# Side-chain replacements in a minibinder against ferroxidase

The target is a ferroxidase from Agaricomycetes.

Target sequence: MSLRQATRTTARSLSVLRRVSHSHAVRALHSLSEHRVDVSPRTQRPPRRSFATPPPQVKHSDLPIEQYHQYSDATMDKMLESLENLLDELADPEYEVEYGSGVLTLKLGSKGTYVINKQPPNKQIWLSSPFSGPKRYDYAPEQDEWVYYRDGRSLSDLLNQELSDALGRKVDLGLTDVSTQLS

Starting binder sequence: GVPMIREQIARLKRIIAAMIKQYLKHVADNPGASGDDKAEAKSAREASVKHYKQALKDKQEELARALQ

Folding the sequences together gives this model.
């Protein structure tokens, strides 16, 4: 059993009394303000990418806020546990994980820093990856995972792949089956 | 207590700095990204920075109240 190198921070769930119900970002897409608006469809139809799964139209504004906290807290707690075990195995003093107030940071020295947070008003988990940039994840009941709407990939798949590549070893953080994880 | 509030403030400042630095690196490393991907990444970065700046402001007000 490796010793923990990471500092455990007592998680204090902030009050999240917000009942944010409508969760789709309605911001205007890019506008072609220079010239007259072209009448061709400006619909936000993302270019088709290679997907392992179909591009989901994830709408989970109906997730009760209490259930959002259960699922997101379970995910963040599991992530912290898995990362602490991983960092104990790696024993690199430049690597550090910290979780507090719904925000997890994973520092990988010169490789960069992940910032991953709960975002209760949107019922999302937000990611800032040093490798793939910022992404916002919604809970997808059909997959029982946190999923990025633009490519259909789960947070689990992305983190496992990025960390495996960055660390040169197989990494599985165990972030699937969200509704059945309680630790 | 006041020391915990100060540490939380310092952490938020580090988070904001890291997010901005890494976003700029991401943009530089991906000059061929589609316009839609660039717009989404910009929007997500703006939302995150706004969120953390508000959290920082709230903590600074909390500190001010604790020092009264």
């Amino acid at each position: 059993m490796s010793l923990r190198q990471a500092t455990r921070t007592t998680a204090r769930s902030l009050s999240v009394l917000r009942r944010v119900s409508h969760s789709h970002a309605v911001r205007a897409l890019h506008s072609l303000s220079e010239h007259r608006v072209d009448v061709s469809p400006r619909t936000q139809r993302p270019p088709r990418r290679s997907f392992a799964t179909p591009p989901p139209q994830v709408k989970h504004s109906d997730l009760p806020i209490e259930q959002y906290h259960q699922y997101s807290d379970a995910t963040m707690d599991k992530m912290l546990e898995s990362l602490e075990n991983l960092l104990d195995e790696l024993a690199d003093p430049e690597y550090e994980v910290e979780y507090g107030s719904g925000v997890l940071t994973l520092k990988l020295g010169s490789k960069g820093t992940y910032v991953i947070n709960k975002q209760p008003p949107n019922k999302q988990i937000w990611l800032s990856s040093p490798f793939s940039g910022p992404k916002r994840y919604d809970y997808a009941p059909e997959q029982d995972e946190w999923v990025y709407y633009r490519d259909g990939r789960s947070l689990s798949d992305l983190l496992n792949q990025e960390l495996s590549d960055a660390l040169g070893r197989k990494v599985d953080l165990g972030l699937t089956d969200v509704s059945t994880q309680l630790s | 207590g006041v020391p915990m509030i100060r540490e939380q403030i310092a952490r938020l400042k580090r988070i904001i700095a890291a997010m901005i630095k890494q976003y700029l690196k991401h943009v530089a490393d991906n000059p061929g990204a589609s316009g839609d991907d660039k717009a989404e990444a910009k929007s997500a970065r703006e939302a995150s920075v706004k969120h953390y700046k508000q959290a920082l402001k709230d903590k600074q007000e909390e500190l001010a109240r604790a020092l009264q």

All structures here are computed, and every effect on binding is a prediction drawn from them, not a measurement.

## Candidate 1: M19V

The starting binder is the first template, meaning the best design so far, on which each candidate is built. Its Met19, in helix 1, rests against Val115 and Ser128 on the target's strands. What is modeled here is M19V, and it appears to enhance binding.

Val19 keeps the contact with Val115 and gives up Ser128, while binder His26 gains a hydrogen bond to the backbone of target Ser132. A compact hydrophobic side chain may let the helix settle more comfortably than long, flexible methionine does. M19V is carried forward.

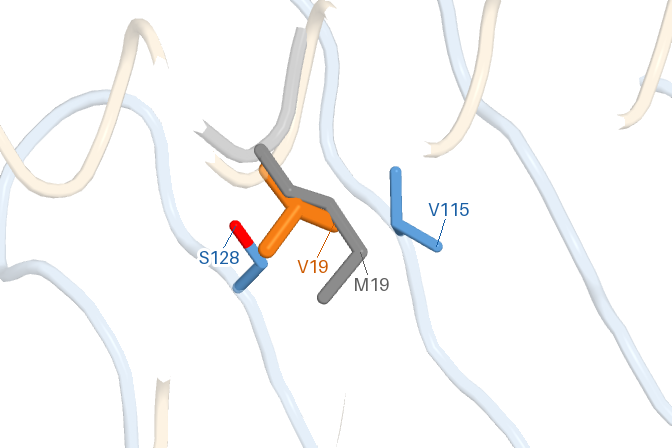
M19V near target Val115 and Ser128, with the old side chain overlaid in gray, the new one in orange and target residues in blue. These views use one predicted model apiece and draw its polar contacts as dashes; the text goes by what most predictions agree on, which may be fewer bonds.

## Candidate 2: E40Q

Glu40, in binder helix 2, forms a salt bridge with target Arg136 and lies against target Arg150. The prediction for E40Q is strongly affinity-reducing.

Gln40 still meets Arg150 and makes a hydrogen bond to target Tyr148, but the salt bridge is gone, as is the contact between binder Tyr23 and target Pro134. Glutamine is nearly the same size as glutamate, so the likely cause is the missing negative charge beside the arginines. The template keeps Glu40.

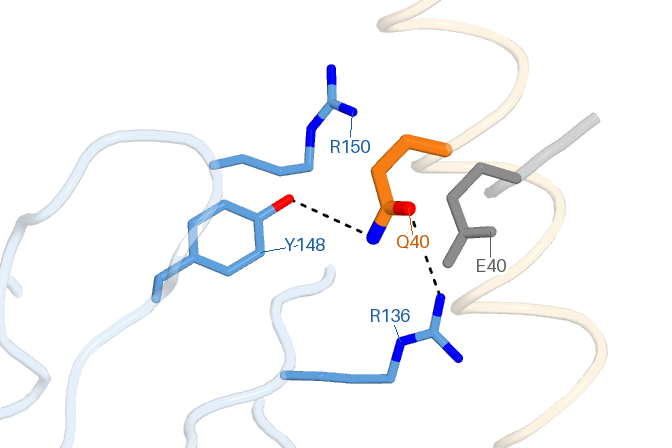
E40Q with target Arg136, Tyr148 and Arg150.

## Candidate 3: R11Y

Arg11, in binder helix 1, lies along target Glu98, forms a salt bridge with it and donates a hydrogen bond to the backbone of target Val103. Introducing R11Y is expected to lower binding.

Tyr11 contacts target Glu98 and Thr105 without those polar interactions. The binder also shifts on the target, and its Ala18 comes against target Thr113. The shift suggests that fitting a rigid ring here carries a cost of its own, apart from any lost bonds. The replacement is set aside.

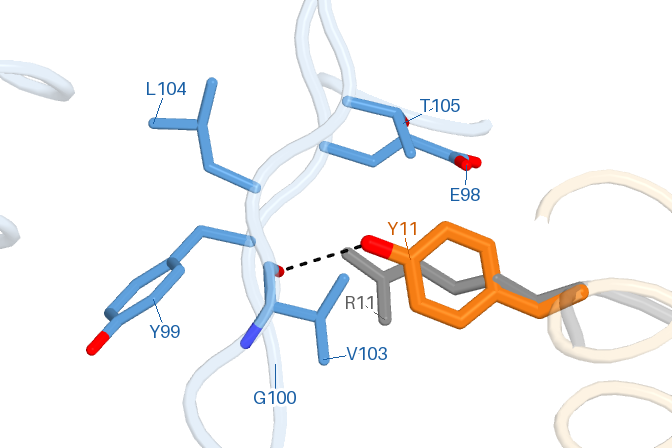
R11Y, with the old binder overlaid on the new pose, near target Glu98, Val103 and Thr105.

## Candidate 4: S43D

Ser43, in binder helix 2, makes a hydrogen bond to target Arg136. With S43D installed, the design is predicted to be an equivalent binder.

Asp43 only grazes Arg136, forming no salt bridge despite its complementary charge. The serine's hydrogen bond seems to contribute little, and an acid near an arginine probably helps only when the geometry lets them pair. Ser43 stays.

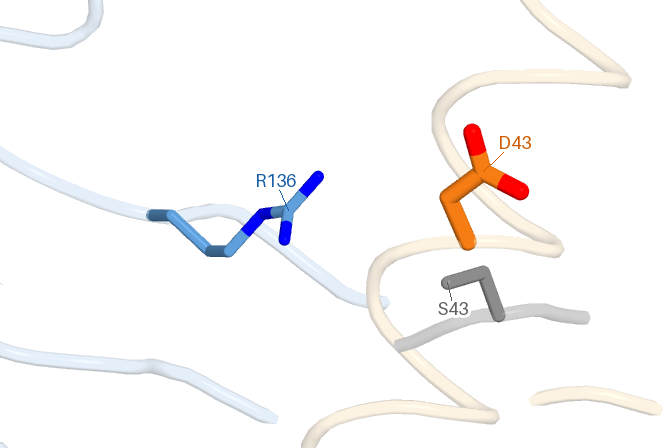
S43D beside target Arg136.

## Candidate 5: S48W

Ser48, in binder helix 2, sits against target Trp126. Judged against the template, S48W confers greatly diminished binding in the model.

Trp48 reaches target Val115, Trp126, Leu127 and Ser128, while binder Tyr23 loses touch with target Pro134. Wider contact need not mean a better fit: the large indole probably acts as a wedge where the helix runs close to the target's strands. The template retains the small serine.

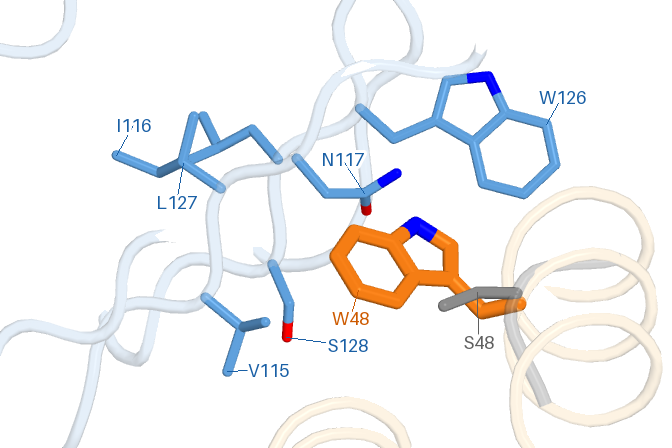
S48W, with the old binder overlaid, near target Val115, Trp126, Leu127 and Ser128.

## Candidate 6: K25E

Lys25, in binder helix 1, donates a hydrogen bond to the backbone of Pro130 in a target loop. Following K25E, the modeled complex shows essentially unchanged binding.

Glu25 makes no lasting contact with the target, so the lysine's bond appears dispensable. Binder Tyr23 again parts from target Pro134, this time without penalty, which suggests that this loss alone does not explain the results of E40Q and S48W. K25E is not adopted.

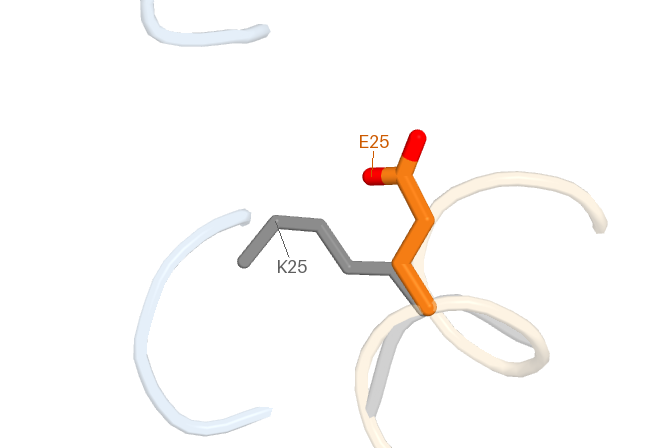
K25E, with the old binder overlaid and no target residue near enough to be drawn.

## Candidate 7: I15V

Ile15, in binder helix 1, nestles against Thr105 and Val115 on the target's strands. The replacement modeled in this case is I15V, and it appears to impair binding.

Val15 is left at the edge of contact with both residues. Valine shares isoleucine's branching and hydrophobicity but is one carbon smaller, so the likely problem is reach: it covers this patch less well. The template keeps Ile15.

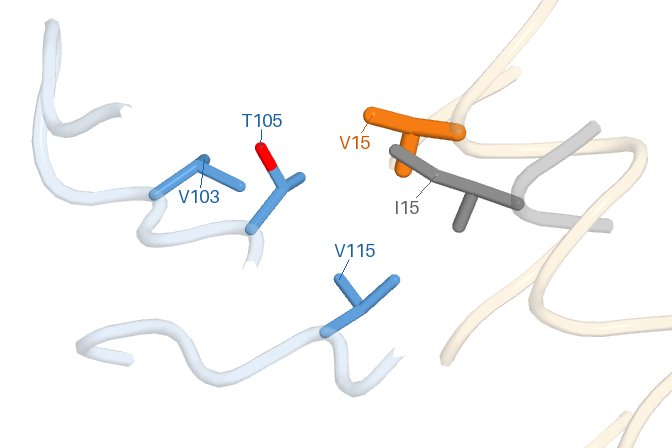
I15V with target Val103, Thr105 and Val115.

## Candidate 8: Q22N

Gln22, in binder helix 1, makes hydrogen bonds to the target at the Thr113 backbone and at Ser128, and leans on target Pro130. The computed effect of Q22N is affinity-enhancing.

Asn22 preserves these interactions, adds a hydrogen bond to the Ser128 backbone and touches target Ser129. Binder Ala18 also comes into contact with Thr113. Since the amide group is the same, the gain probably comes from a shorter side chain that fits more snugly where the target's strand turns into a loop. Q22N joins M19V in the template.

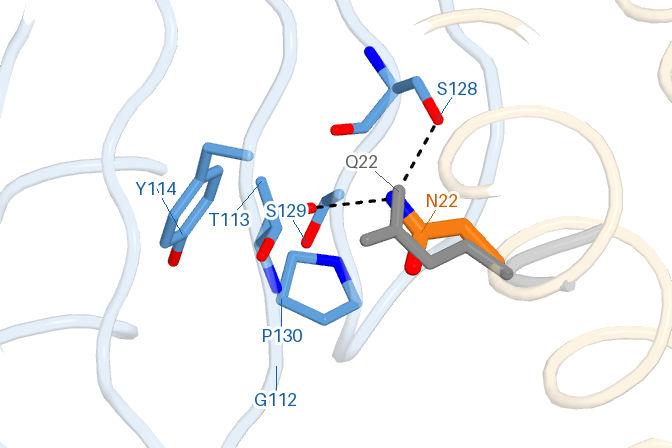
Q22N among target Thr113, Ser128, Ser129 and Pro130.

## Candidate 9: A18I

In the new template, Ala18 of binder helix 1 touches target Thr113. Introducing A18I is predicted to leave binding about where it was.

Ile18 extends to target Val115 as well as Thr113, and binder His51 gains contact and a hydrogen bond with target Gln119. There appears to be room for a larger side chain, but the contacts do not explain why these additions bring no benefit. Ala18 remains.

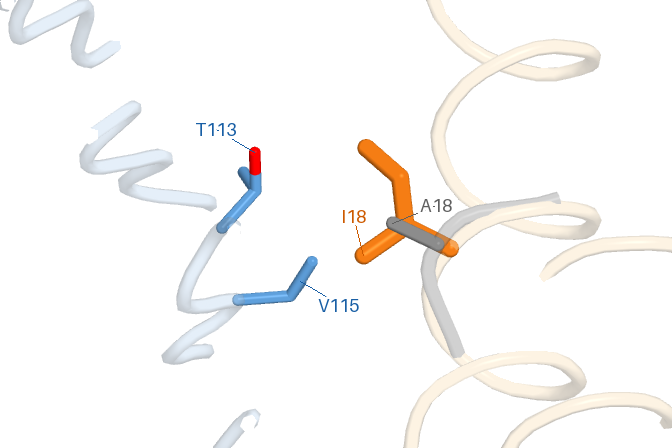
A18I with target Thr113 and Val115.

## Candidate 10: A47E

Ala47, in binder helix 2, lies against target Trp126. With A47E in place, the design is expected to bind about as well as the template.

Glu47 maintains the Trp126 contact and forms no salt bridge with nearby target Arg136. Its methylene groups may stand in for alanine's methyl, leaving the carboxylate free to face water. The replacement is not carried forward.

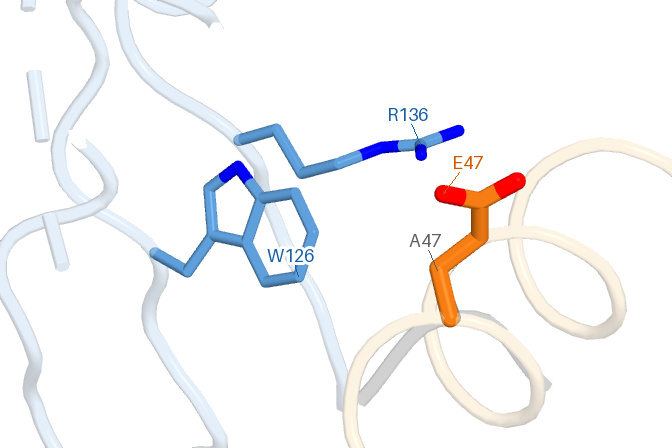
A47E near target Trp126 and Arg136.

## Candidate 11: H51F

His51, in binder helix 2, makes only glancing contact with target Asn117 and Gln119 in the template. Judged against that design, H51F confers no appreciable change in predicted binding.

Phe51 rests against Gln119, although its ring lacks histidine's hydrogen-bonding nitrogens. That a polar and a nonpolar ring serve about equally suggests a peripheral position on which little depends. His51 is kept.

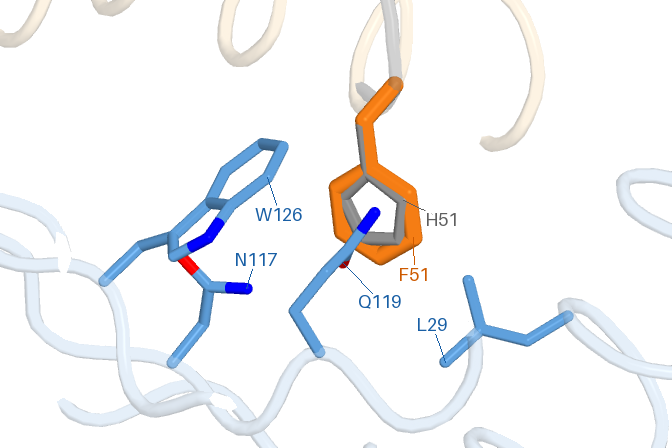
H51F, with the old binder overlaid, near target Asn117, Gln119 and Trp126.

## Candidate 12: A18V

This candidate returns to binder Ala18, whose methyl group meets target Thr113. Following A18V, the complex shows much the same computed binding.

Val18 behaves like isoleucine at this site: it touches target Thr113 and Val115, and binder His51 again settles against target Gln119 with a hydrogen bond. Alanine seems to supply what the position needs, or any gain in burial may be offset by the lower helix propensity of β-branched residues. The template is unchanged.

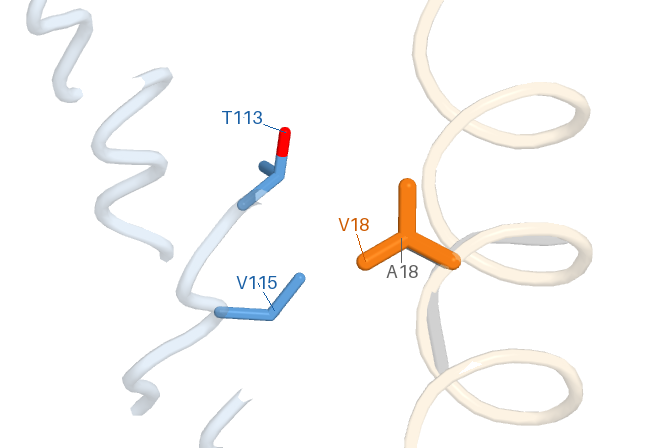
A18V, with the old binder overlaid, beside target Thr113 and Val115.

## Candidate 13: D37A

Asp37, in binder helix 2, forms a salt bridge with Arg150 in a target loop. Here the model tests D37A, which appears to leave binding unaffected.

Ala37 scarcely reaches Arg150, and the bridge disappears. An ion pair with a loop residue may be exposed and mobile enough to gain little over interactions with water. The contrast with E40Q suggests that salt bridges along one helix can differ greatly in value. Asp37 stays in the template.

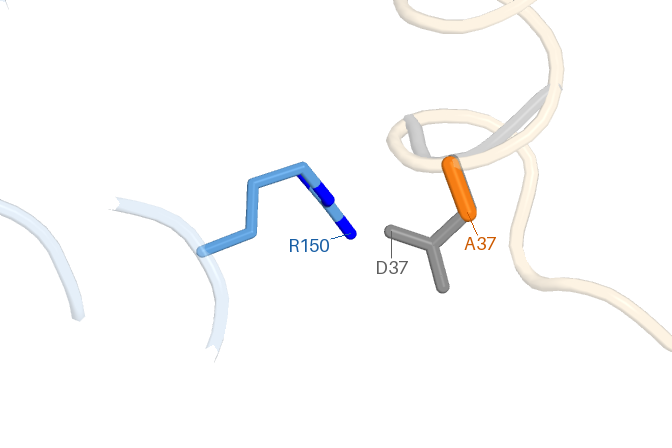
D37A, with the old binder overlaid, beside target Arg150.

## Candidate 14: I15E

Binder Ile15 covers target Thr105 and Val115 with a purely hydrocarbon side chain. In the prediction, I15E is strongly affinity-reducing.

The modeling yields no reliable placement of this binder on the target, so no new contacts can be assigned. A plausible reading is that a carboxylate would have to shed its water against a largely nonpolar patch, with no countercharge in return. Together with I15V, this points to a need for both size and hydrophobicity. Ile15 is retained.

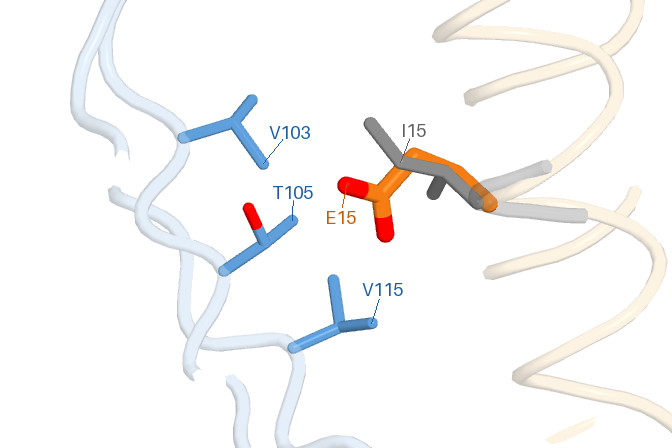
I15E, with the variant laid onto the template's pose, near target Val103, Thr105 and Val115.

## Candidate 15: N22D

Binder Asn22 makes hydrogen bonds to the backbones of target Thr113 and Ser128 and to the Ser128 side chain, and it contacts target Ser129 and Pro130. Introducing N22D is expected to leave binding intact.

Asp22 loses the backbone bonds but keeps the bond to the Ser128 side chain and the contacts with Ser129 and Pro130. This supports the inference that the advantage over glutamine lies mainly in length and fit, which aspartate shares with asparagine. The template keeps Asn22.

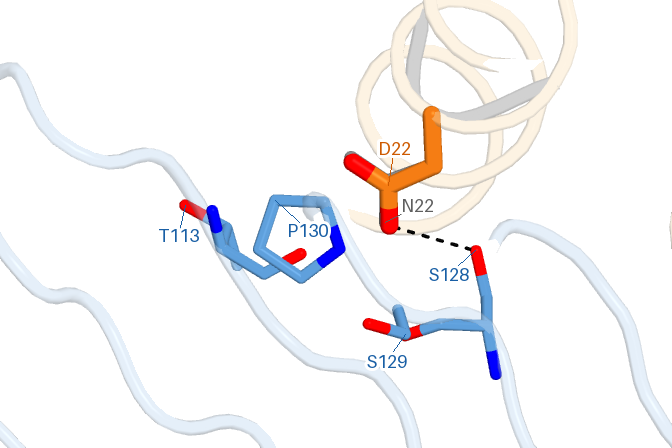
N22D, with the old binder overlaid, among target Thr113, Ser128, Ser129 and Pro130.

## Candidate 16: R11L

Binder Arg11 still pairs with target Glu98 and bonds to the backbone of target Val103. With R11L installed, the design is predicted to be a comparable binder.

Leu11 merely brushes Glu98 and can make neither polar interaction. Arginine's bonds therefore seem to offer little net benefit, and the penalty for R11Y more likely reflects the aromatic ring and the accompanying shift in pose. R11L is not adopted.

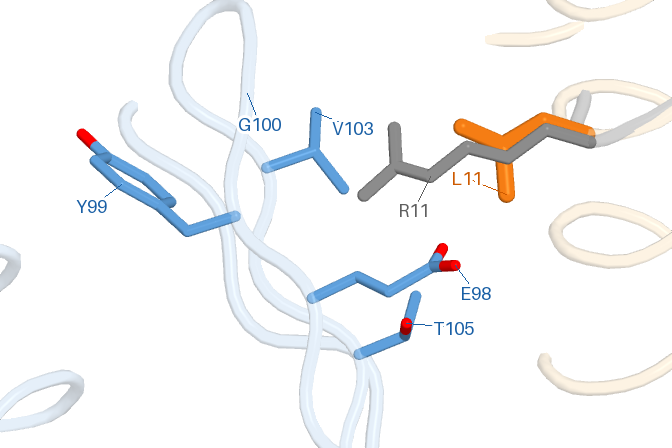
R11L near target Glu98, Val103 and Thr105.

## Candidate 17: A44S

Ala44, in binder helix 2, fits against target Pro134 and Arg136. Compared with the template, A44S confers no clear change in modeled binding.

Ser44 holds both contacts and adds a hydrogen bond to Arg136. Serine is apparently small enough for the space, but its new bond may only repay the cost of taking the hydroxyl out of water. Ala44 remains.

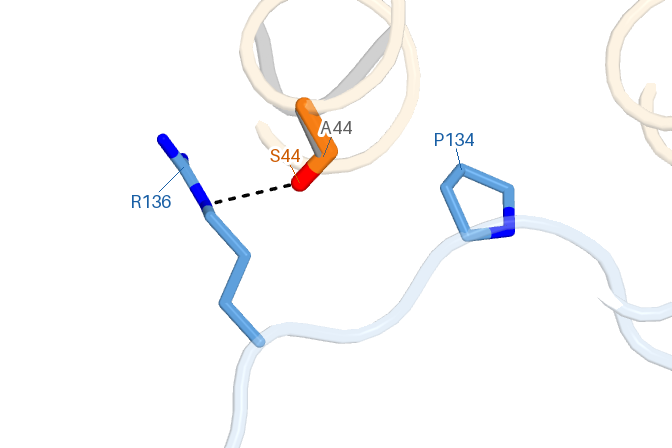
A44S with target Pro134 and Arg136.

## The resulting design and what the target favors

The best design overall is candidate 8, M19V/Q22N, which is predicted to bind far better than the starting binder and has a confidently modeled interface.

Final binder sequence: GVPMIREQIARLKRIIAAVIKNYLKHVADNPGASGDDKAEAKSAREASVKHYKQALKDKQEELARALQ

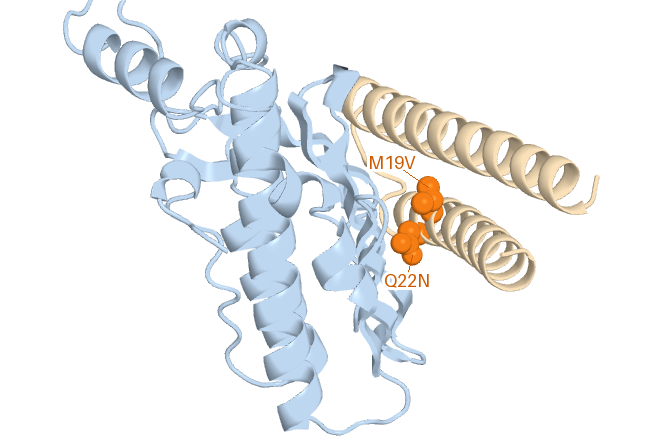
The whole final complex, with the target in pale blue, the binder in pale orange and the M19V/Q22N side chains as orange spheres.

On binder helix 1, the predictions favor hydrophobic side chains sized to the target's strands: isoleucine at position 15, over target Thr105 and Val115, and compact valine at 19, also against Val115. Position 22 does best with a short polar residue, asparagine or aspartate, beside target Ser128, Ser129 and Pro130. On helix 2, they favor a negatively charged glutamate at 40, paired with target Arg136, and a small residue such as serine at 48, against target Trp126.

Binder positions 18, 25, 37, 43, 44, 47 and 51 tolerate the individual replacements tried, as position 11 tolerates leucine, with no predicted gain. Binder His26, Ala41 and Tyr52 also contact the target, but their importance is untested. The changes to avoid, according to the predictions, are shortening or charging position 15, neutralizing position 40, and placing a bulky aromatic ring at 11 or, especially, at 48.